Replacements in a minibinder against a Micrococcales antitoxin-like protein

The starting design was a 63-residue minibinder that set two strands, their adjoining loops and a helix against a largely helical patch of its target. That target was an antitoxin Xre/MbcA/ParS-like toxin-binding domain-containing protein from Micrococcales, and the sequence used may be one domain of it. All structures and binding effects described here came from calculation, not experiment.

Target sequence: MTLSIREITRRLNAGLGPTLVAGLAGAKDARISREWSKHDGPVPGPAEAKQLAFAYEQWRRVVEVEGEQVARLWFTGGNPWLGDYAPVTAIREDRFKQVNAAAQALIDDANHR

Starting design: MSEPLRVRFRLVSDRNGQRYYVPRVLNASGPLTEEQYDEVNARTWLYSQAARREWLAERRRRR

On the binder's strands, Arg10 formed salt bridges with target Glu66 and Asp109, and Arg24 also paired with Glu66. Val22 and Pro23 lay against target Leu106 and Leu73, respectively, while the backbones of Val25 and loop residue Ala28 hydrogen-bonded to target Gln69. The loop between the strands covered target Pro80 and Trp81. From the binder's helix, Glu34 paired with target Arg72, Tyr37 and Val40 rested on Leu73, and Asn41 hydrogen-bonded to Thr76.

A script chose the replacements, and each candidate was built from and compared with the best design so far. Residues named here with numbers up to 63 belong to the binder, and those with higher numbers to the target.

The first candidate combined R24E and S29D, and predicted affinity decreased. Arg24, on the second strand, had paired with target Glu66, while loop residue Ser29 only grazed Gln69. The candidate could not be placed reliably on the target. Repulsion between Glu24 and Glu66 is a plausible cause, though neither replacement was tested alone.

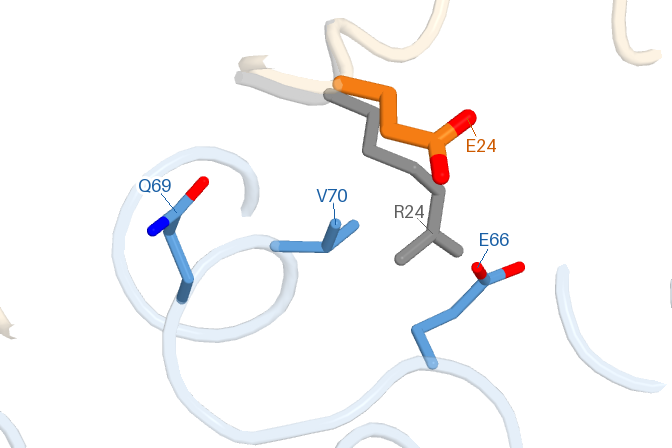
R24E beside target Glu66, Gln69 and Val70, with the old side chain in gray, the new one in orange and target residues in blue. These views use one predicted model apiece and draw its polar contacts as dashes; a bond that most other predictions lack is treated as absent in the text.

R10Y with E34P was disfavored by the calculation. Both original residues had made salt bridges, which neither tyrosine nor proline can form. No dependable model of the complex emerged, so the loss of charge pairing is only an inferred explanation.

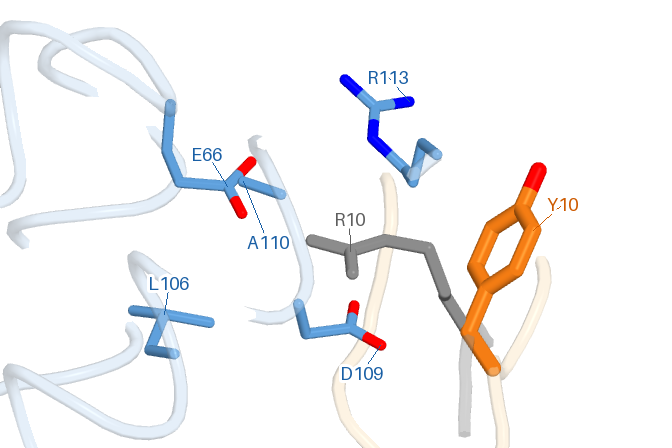
R10Y, overlaid on the earlier design's pose, near target Glu66, Asp109 and Arg113.

N41M was expected to hurt binding greatly. In the helix, Asn41 had hydrogen-bonded to target Thr76. Methionine is longer and lacks the polar amide, so it probably could not keep that bond, although its placement was uncertain.

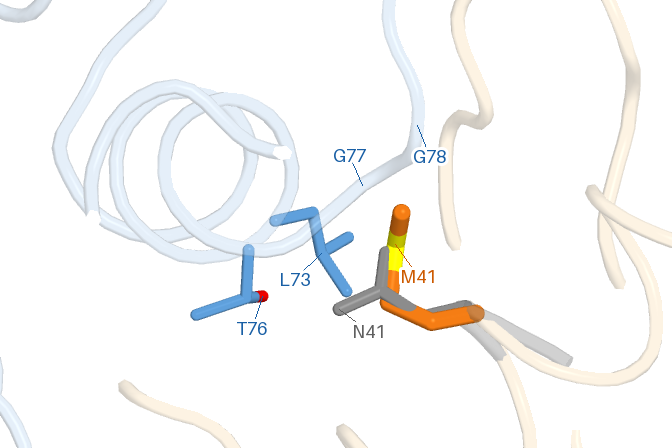
N41M, overlaid on the earlier design's pose, near target Leu73, Thr76 and Gly77.

With P23L and A28P, predicted affinity decreased sharply. Pro23 had rested on target Leu73, and the Ala28 backbone had bonded to Gln69. The new contacts were unresolved, but removing one proline and adding another may have altered the backbone along the second strand and the following loop.

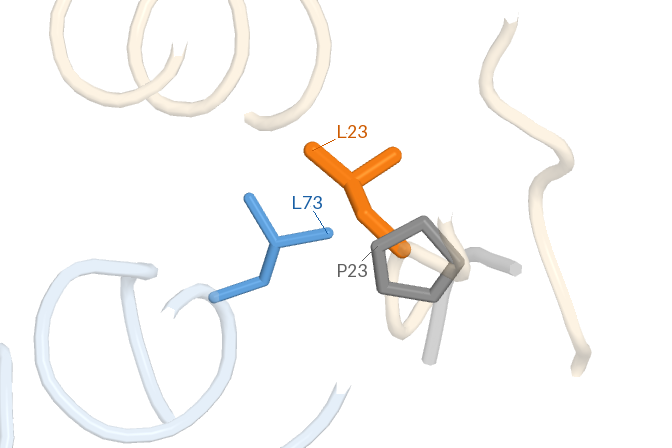
P23L beside target Leu73.

V25S was strongly disfavored by the calculation. On the second strand, Val25 had both lain against target Gln69 and bonded to it through the backbone. No trustworthy bound arrangement was found. Valine's branched side chain suits a strand, and the smaller, polar serine may have supported that local fit less well.

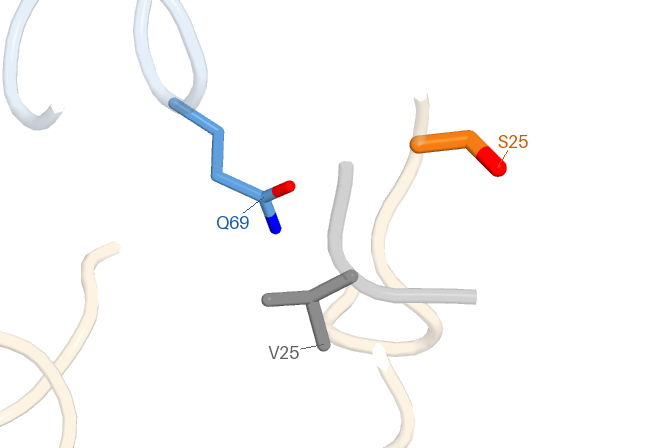
V25S, overlaid on the earlier design's pose, beside target Gln69.

E34K brought a large decrease in predicted affinity. Glu34 had formed a salt bridge from the helix to target Arg72. Lysine would put a positive charge near that arginine, suggesting repulsion, though the complex was too uncertain to show it.

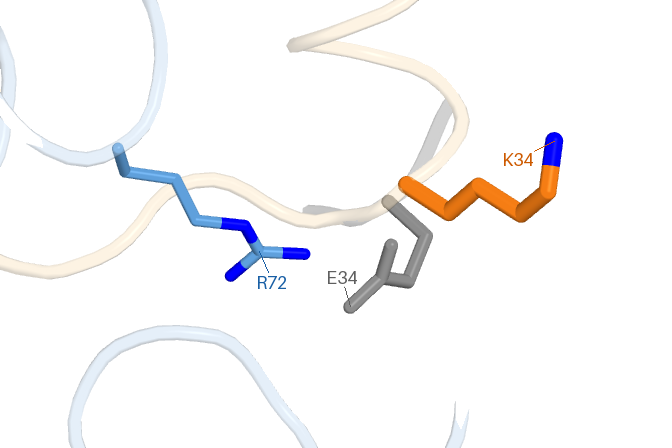
E34K, overlaid on the earlier design's pose, beside target Arg72.

The candidate carrying V12L and N41H was expected to hurt binding. Loop residue Val12 had sat against target Leu106 and Asp109, and Asn41 had bonded to Thr76. Both new side chains are bulkier and may have fitted poorly, but their effects were not separated and their contacts could not be established.

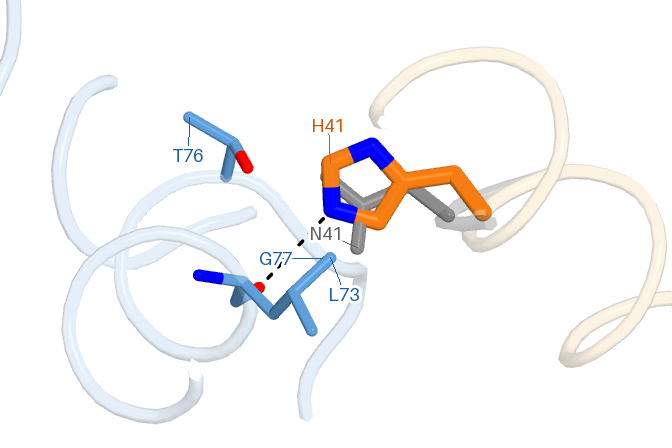
N41H near target Leu73, Thr76 and Gly77.

S13P was favored by the calculation, and this candidate became the best design so far. Ser13, in the loop between the strands, had lain against target Trp81, whereas Pro13 only brushed Trp81 and Asp109. The gains came elsewhere: Asp14 met target Pro80, and Arg15 and Asn41 hydrogen-bonded to the backbones of Trp81 and Leu73, respectively. Meanwhile Gln18 left Pro80 and Tyr20 left Trp81. Proline restricts the backbone, so it may have helped by holding the loop in a useful shape.

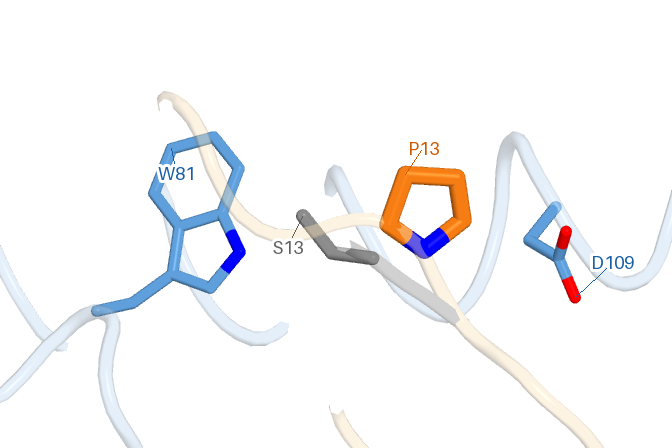
S13P near target Trp81 and Asp109.

When V25P and N41M were added to that design, predicted affinity decreased steeply. Val25 had bonded through its backbone to target Gln69, while Asn41 had bonded to Leu73 and Thr76 and touched Gly77. The candidate had no reliable placement. Proline lacks a backbone amide hydrogen and methionine lacks a side-chain amide, so either could have broken hydrogen bonds.

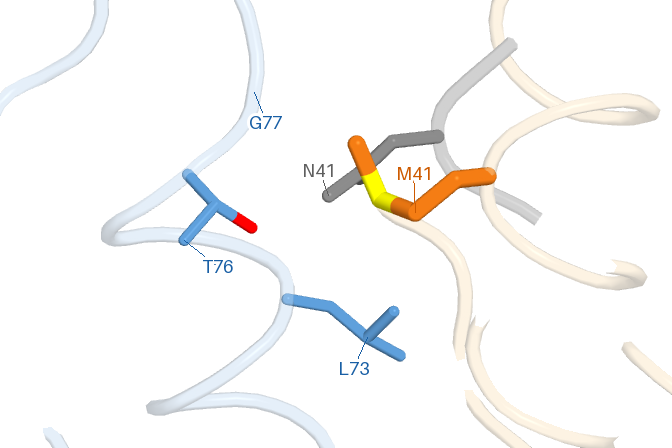
N41M with target Leu73, Thr76 and Gly77.

With R15Y and V22L, predicted affinity increased sharply, and both were carried forward alongside Pro13. In the loop, Arg15 had engaged only target Trp81. Tyr15 lay against Asn79, Trp81, Ala102 and Ala105, and hydrogen-bonded to Trp74, Asn79 and the backbone of Ala102. On the second strand, Val22 had by then only skimmed target Val70 and Leu106, whereas Leu22 settled against Glu66, Val70 and Trp74.

Nearby, Pro13 took over from Val12 at target Asp109, Gln18 took over from Asp14 at Pro80, Asn16 reached Trp81, and Ala28 lost its bond to Gln69. Tyrosine's ring and hydroxyl seem suited to a site mixing nonpolar surface with hydrogen-bonding groups, and leucine's extra reach probably improved packing. Because the replacements arrived together, their shares of the gain are unknown.

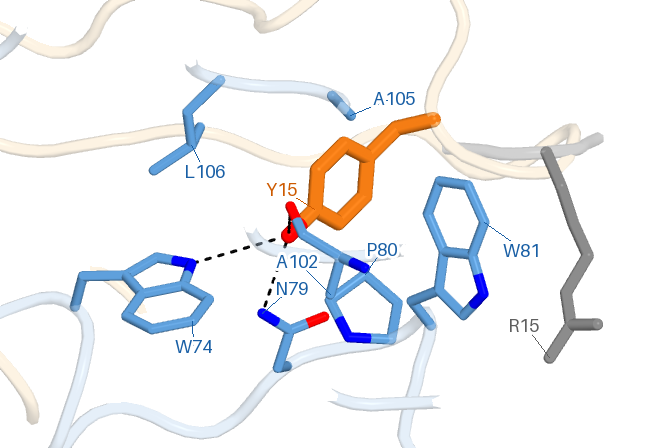
R15Y among target Trp74, Asn79, Trp81, Ala102 and Ala105.

The calculation disfavored E34D. In the best design so far, Glu34 made only glancing contact with target Arg72, and the shorter Asp34 actually formed a salt bridge with it. Arg10 and Val12 also gained contacts, while Tyr20 lost its packing against target Asn79. These changes do not clearly explain the result, but an added salt bridge was evidently no guarantee of improvement.

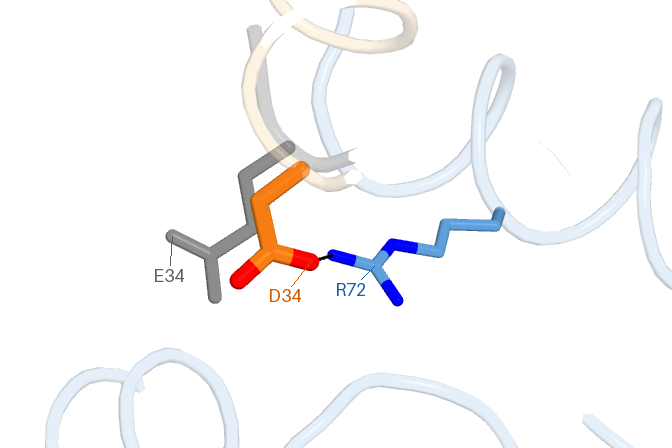
E34D beside target Arg72.

D14R together with Y47H was expected to hurt considerably. Loop residue Asp14 had grazed target Trp81 and Ala105, and Arg14 grazed Trp81 and His112. Position 47, in the helix, had no consistent target contact in either form. Arg24 lost its packing against target Val70, but the contacts offer little reason for so large an effect.

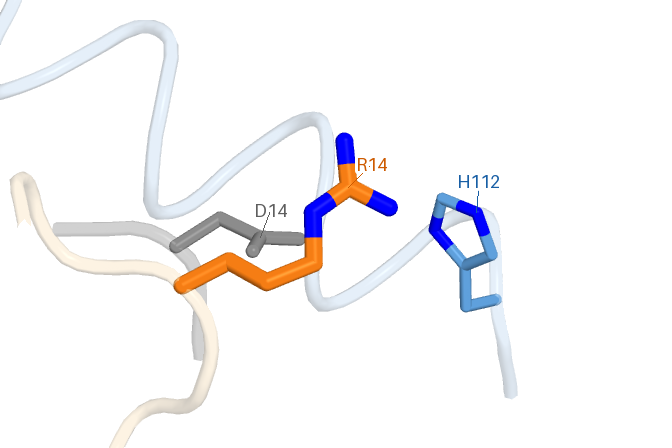
D14R near target His112.

Predicted affinity decreased greatly with P13G. Pro13 had rested on target Asp109, while glycine made no lasting contact. Tyr15 lost its hydrogen bonds to target Trp74 and Asn79 and its packing against Asn79, although it gained Pro80, and Arg10 and Val12 also added contacts. A more flexible loop probably positioned the tyrosine less well, consistent with the earlier advantage of proline over serine.

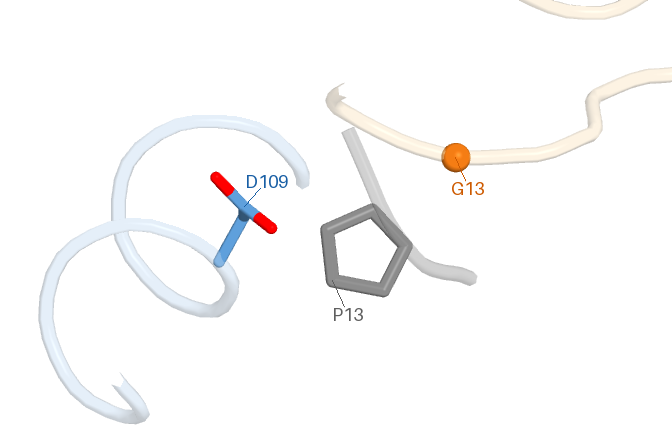
P13G beside target Asp109.

The pairing of D14R and A28P was heavily disfavored by the calculation. Both loop positions stayed at the fringe of the interface, with residue 14 brushing target Trp81 and residue 28 brushing Gln69 before and after. Such light contacts leave the result unexplained.

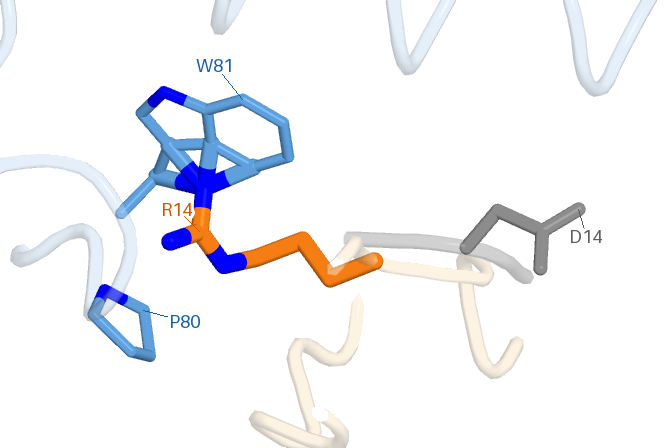
D14R near target Pro80 and Trp81.

A28P alone was expected to hurt binding badly. Alanine's faint contact with target Gln69 disappeared, which seems too little to account for the outcome. The loop after the second strand may need a backbone shape, or an amide hydrogen, that proline cannot supply.

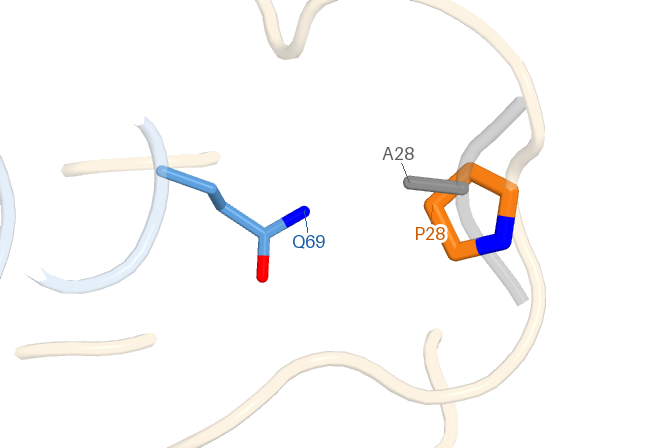
A28P near target Gln69.

For F9Y with A28P, predicted affinity decreased. Position 9, on the first strand, had no persistent target contact either way, and position 28 still grazed Gln69. Val12 gained target Asp109 as Pro13 lost it, Tyr15 added Pro80 and Leu106, and Tyr20 lost Asn79. The decrease was milder than with A28P alone, so Tyr9 may have compensated indirectly.

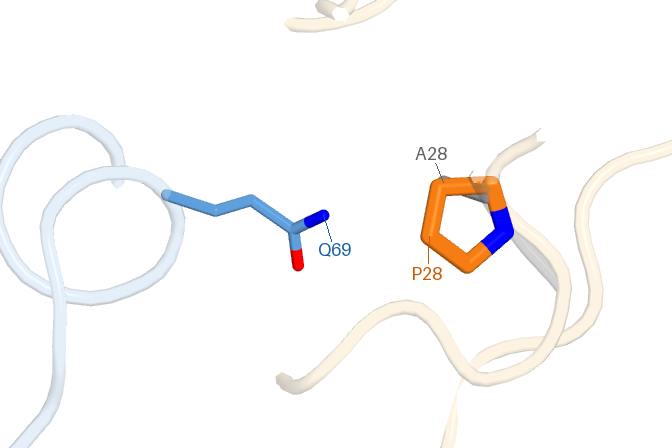
A28P beside target Gln69.

Y15R with V25I was strongly disfavored by the calculation. The restored Arg15 kept only target Trp81 from tyrosine's broad set of partners, and neighboring Asn16 and Tyr20 lost packing too. Ile25 still touched target Gln69 but lost the backbone hydrogen bond, while the backbones of Ala28 and Gly30 gained bonds to that residue. The result fits an important role for Tyr15, although V25I may also have contributed.

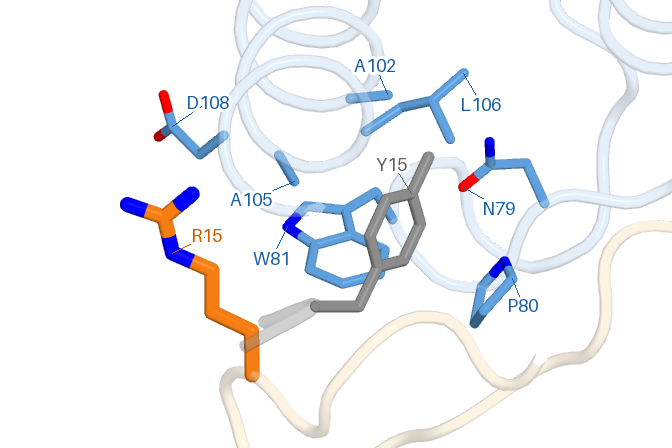
Y15R among target Asn79, Trp81, Ala102 and Ala105.

Combining D14R and R19P produced a large decrease in predicted affinity. Arg14 had no stable target contact, and position 19, in the same loop, only skimmed Pro80 as either residue. Tyr15 lost its bonds to target Trp74 and the Ala102 backbone, along with its packing against Asn79, while Val12, Tyr20 and Leu22 gained contacts. One or both replacements may have reshaped the loop and unseated the tyrosine.

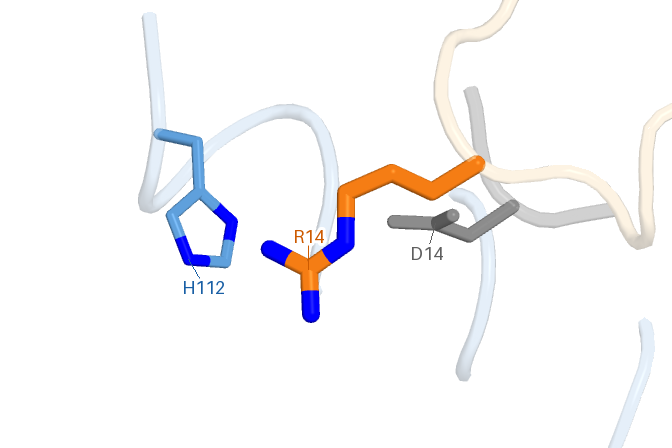
D14R with target His112.

The best design overall carried S13P, R15Y and V22L. Its predicted affinity was much higher than that of the start, and its interface was modelled with confidence.

Final design: MSEPLRVRFRLVPDYNGQRYYLPRVLNASGPLTEEQYDEVNARTWLYSQAARREWLAERRRRR

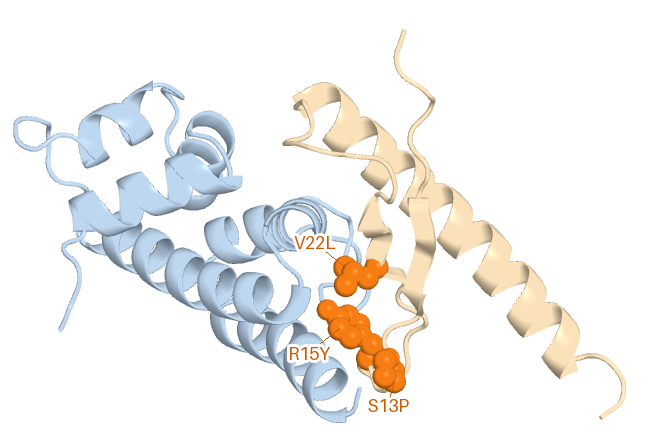
The whole final complex, with the target in pale blue, the binder in pale orange and the side chains from S13P, R15Y and V22L as orange spheres.

For this target, the predictions favor a binder with a restrained loop, with proline at 13 and tyrosine at 15 offering a ring and hydroxyl to the site around target Trp74, Asn79, Trp81 and Ala102. Together with that tyrosine they favor leucine at 22, reaching target Val70 and Trp74. The preferred interface also keeps Tyr20 over target Asn79 and Pro80, nonpolar packing from Pro23, Tyr37 and Val40 around Leu73, and arginines at 10 and 24 facing the target's acidic residues. Valine at 25 supplies a backbone bond to target Gln69, and asparagine at 41 a compact polar partner for Thr76. At 34, glutamate is preferred to lysine or aspartate.

The predictions argue against glycine at 13, serine at 25, proline at 28 and methionine at 41, each disfavored on its own. Arginine at 14 and the removal of Arg10, Pro23 or Arg24 also look unpromising, though these were only tried alongside other replacements.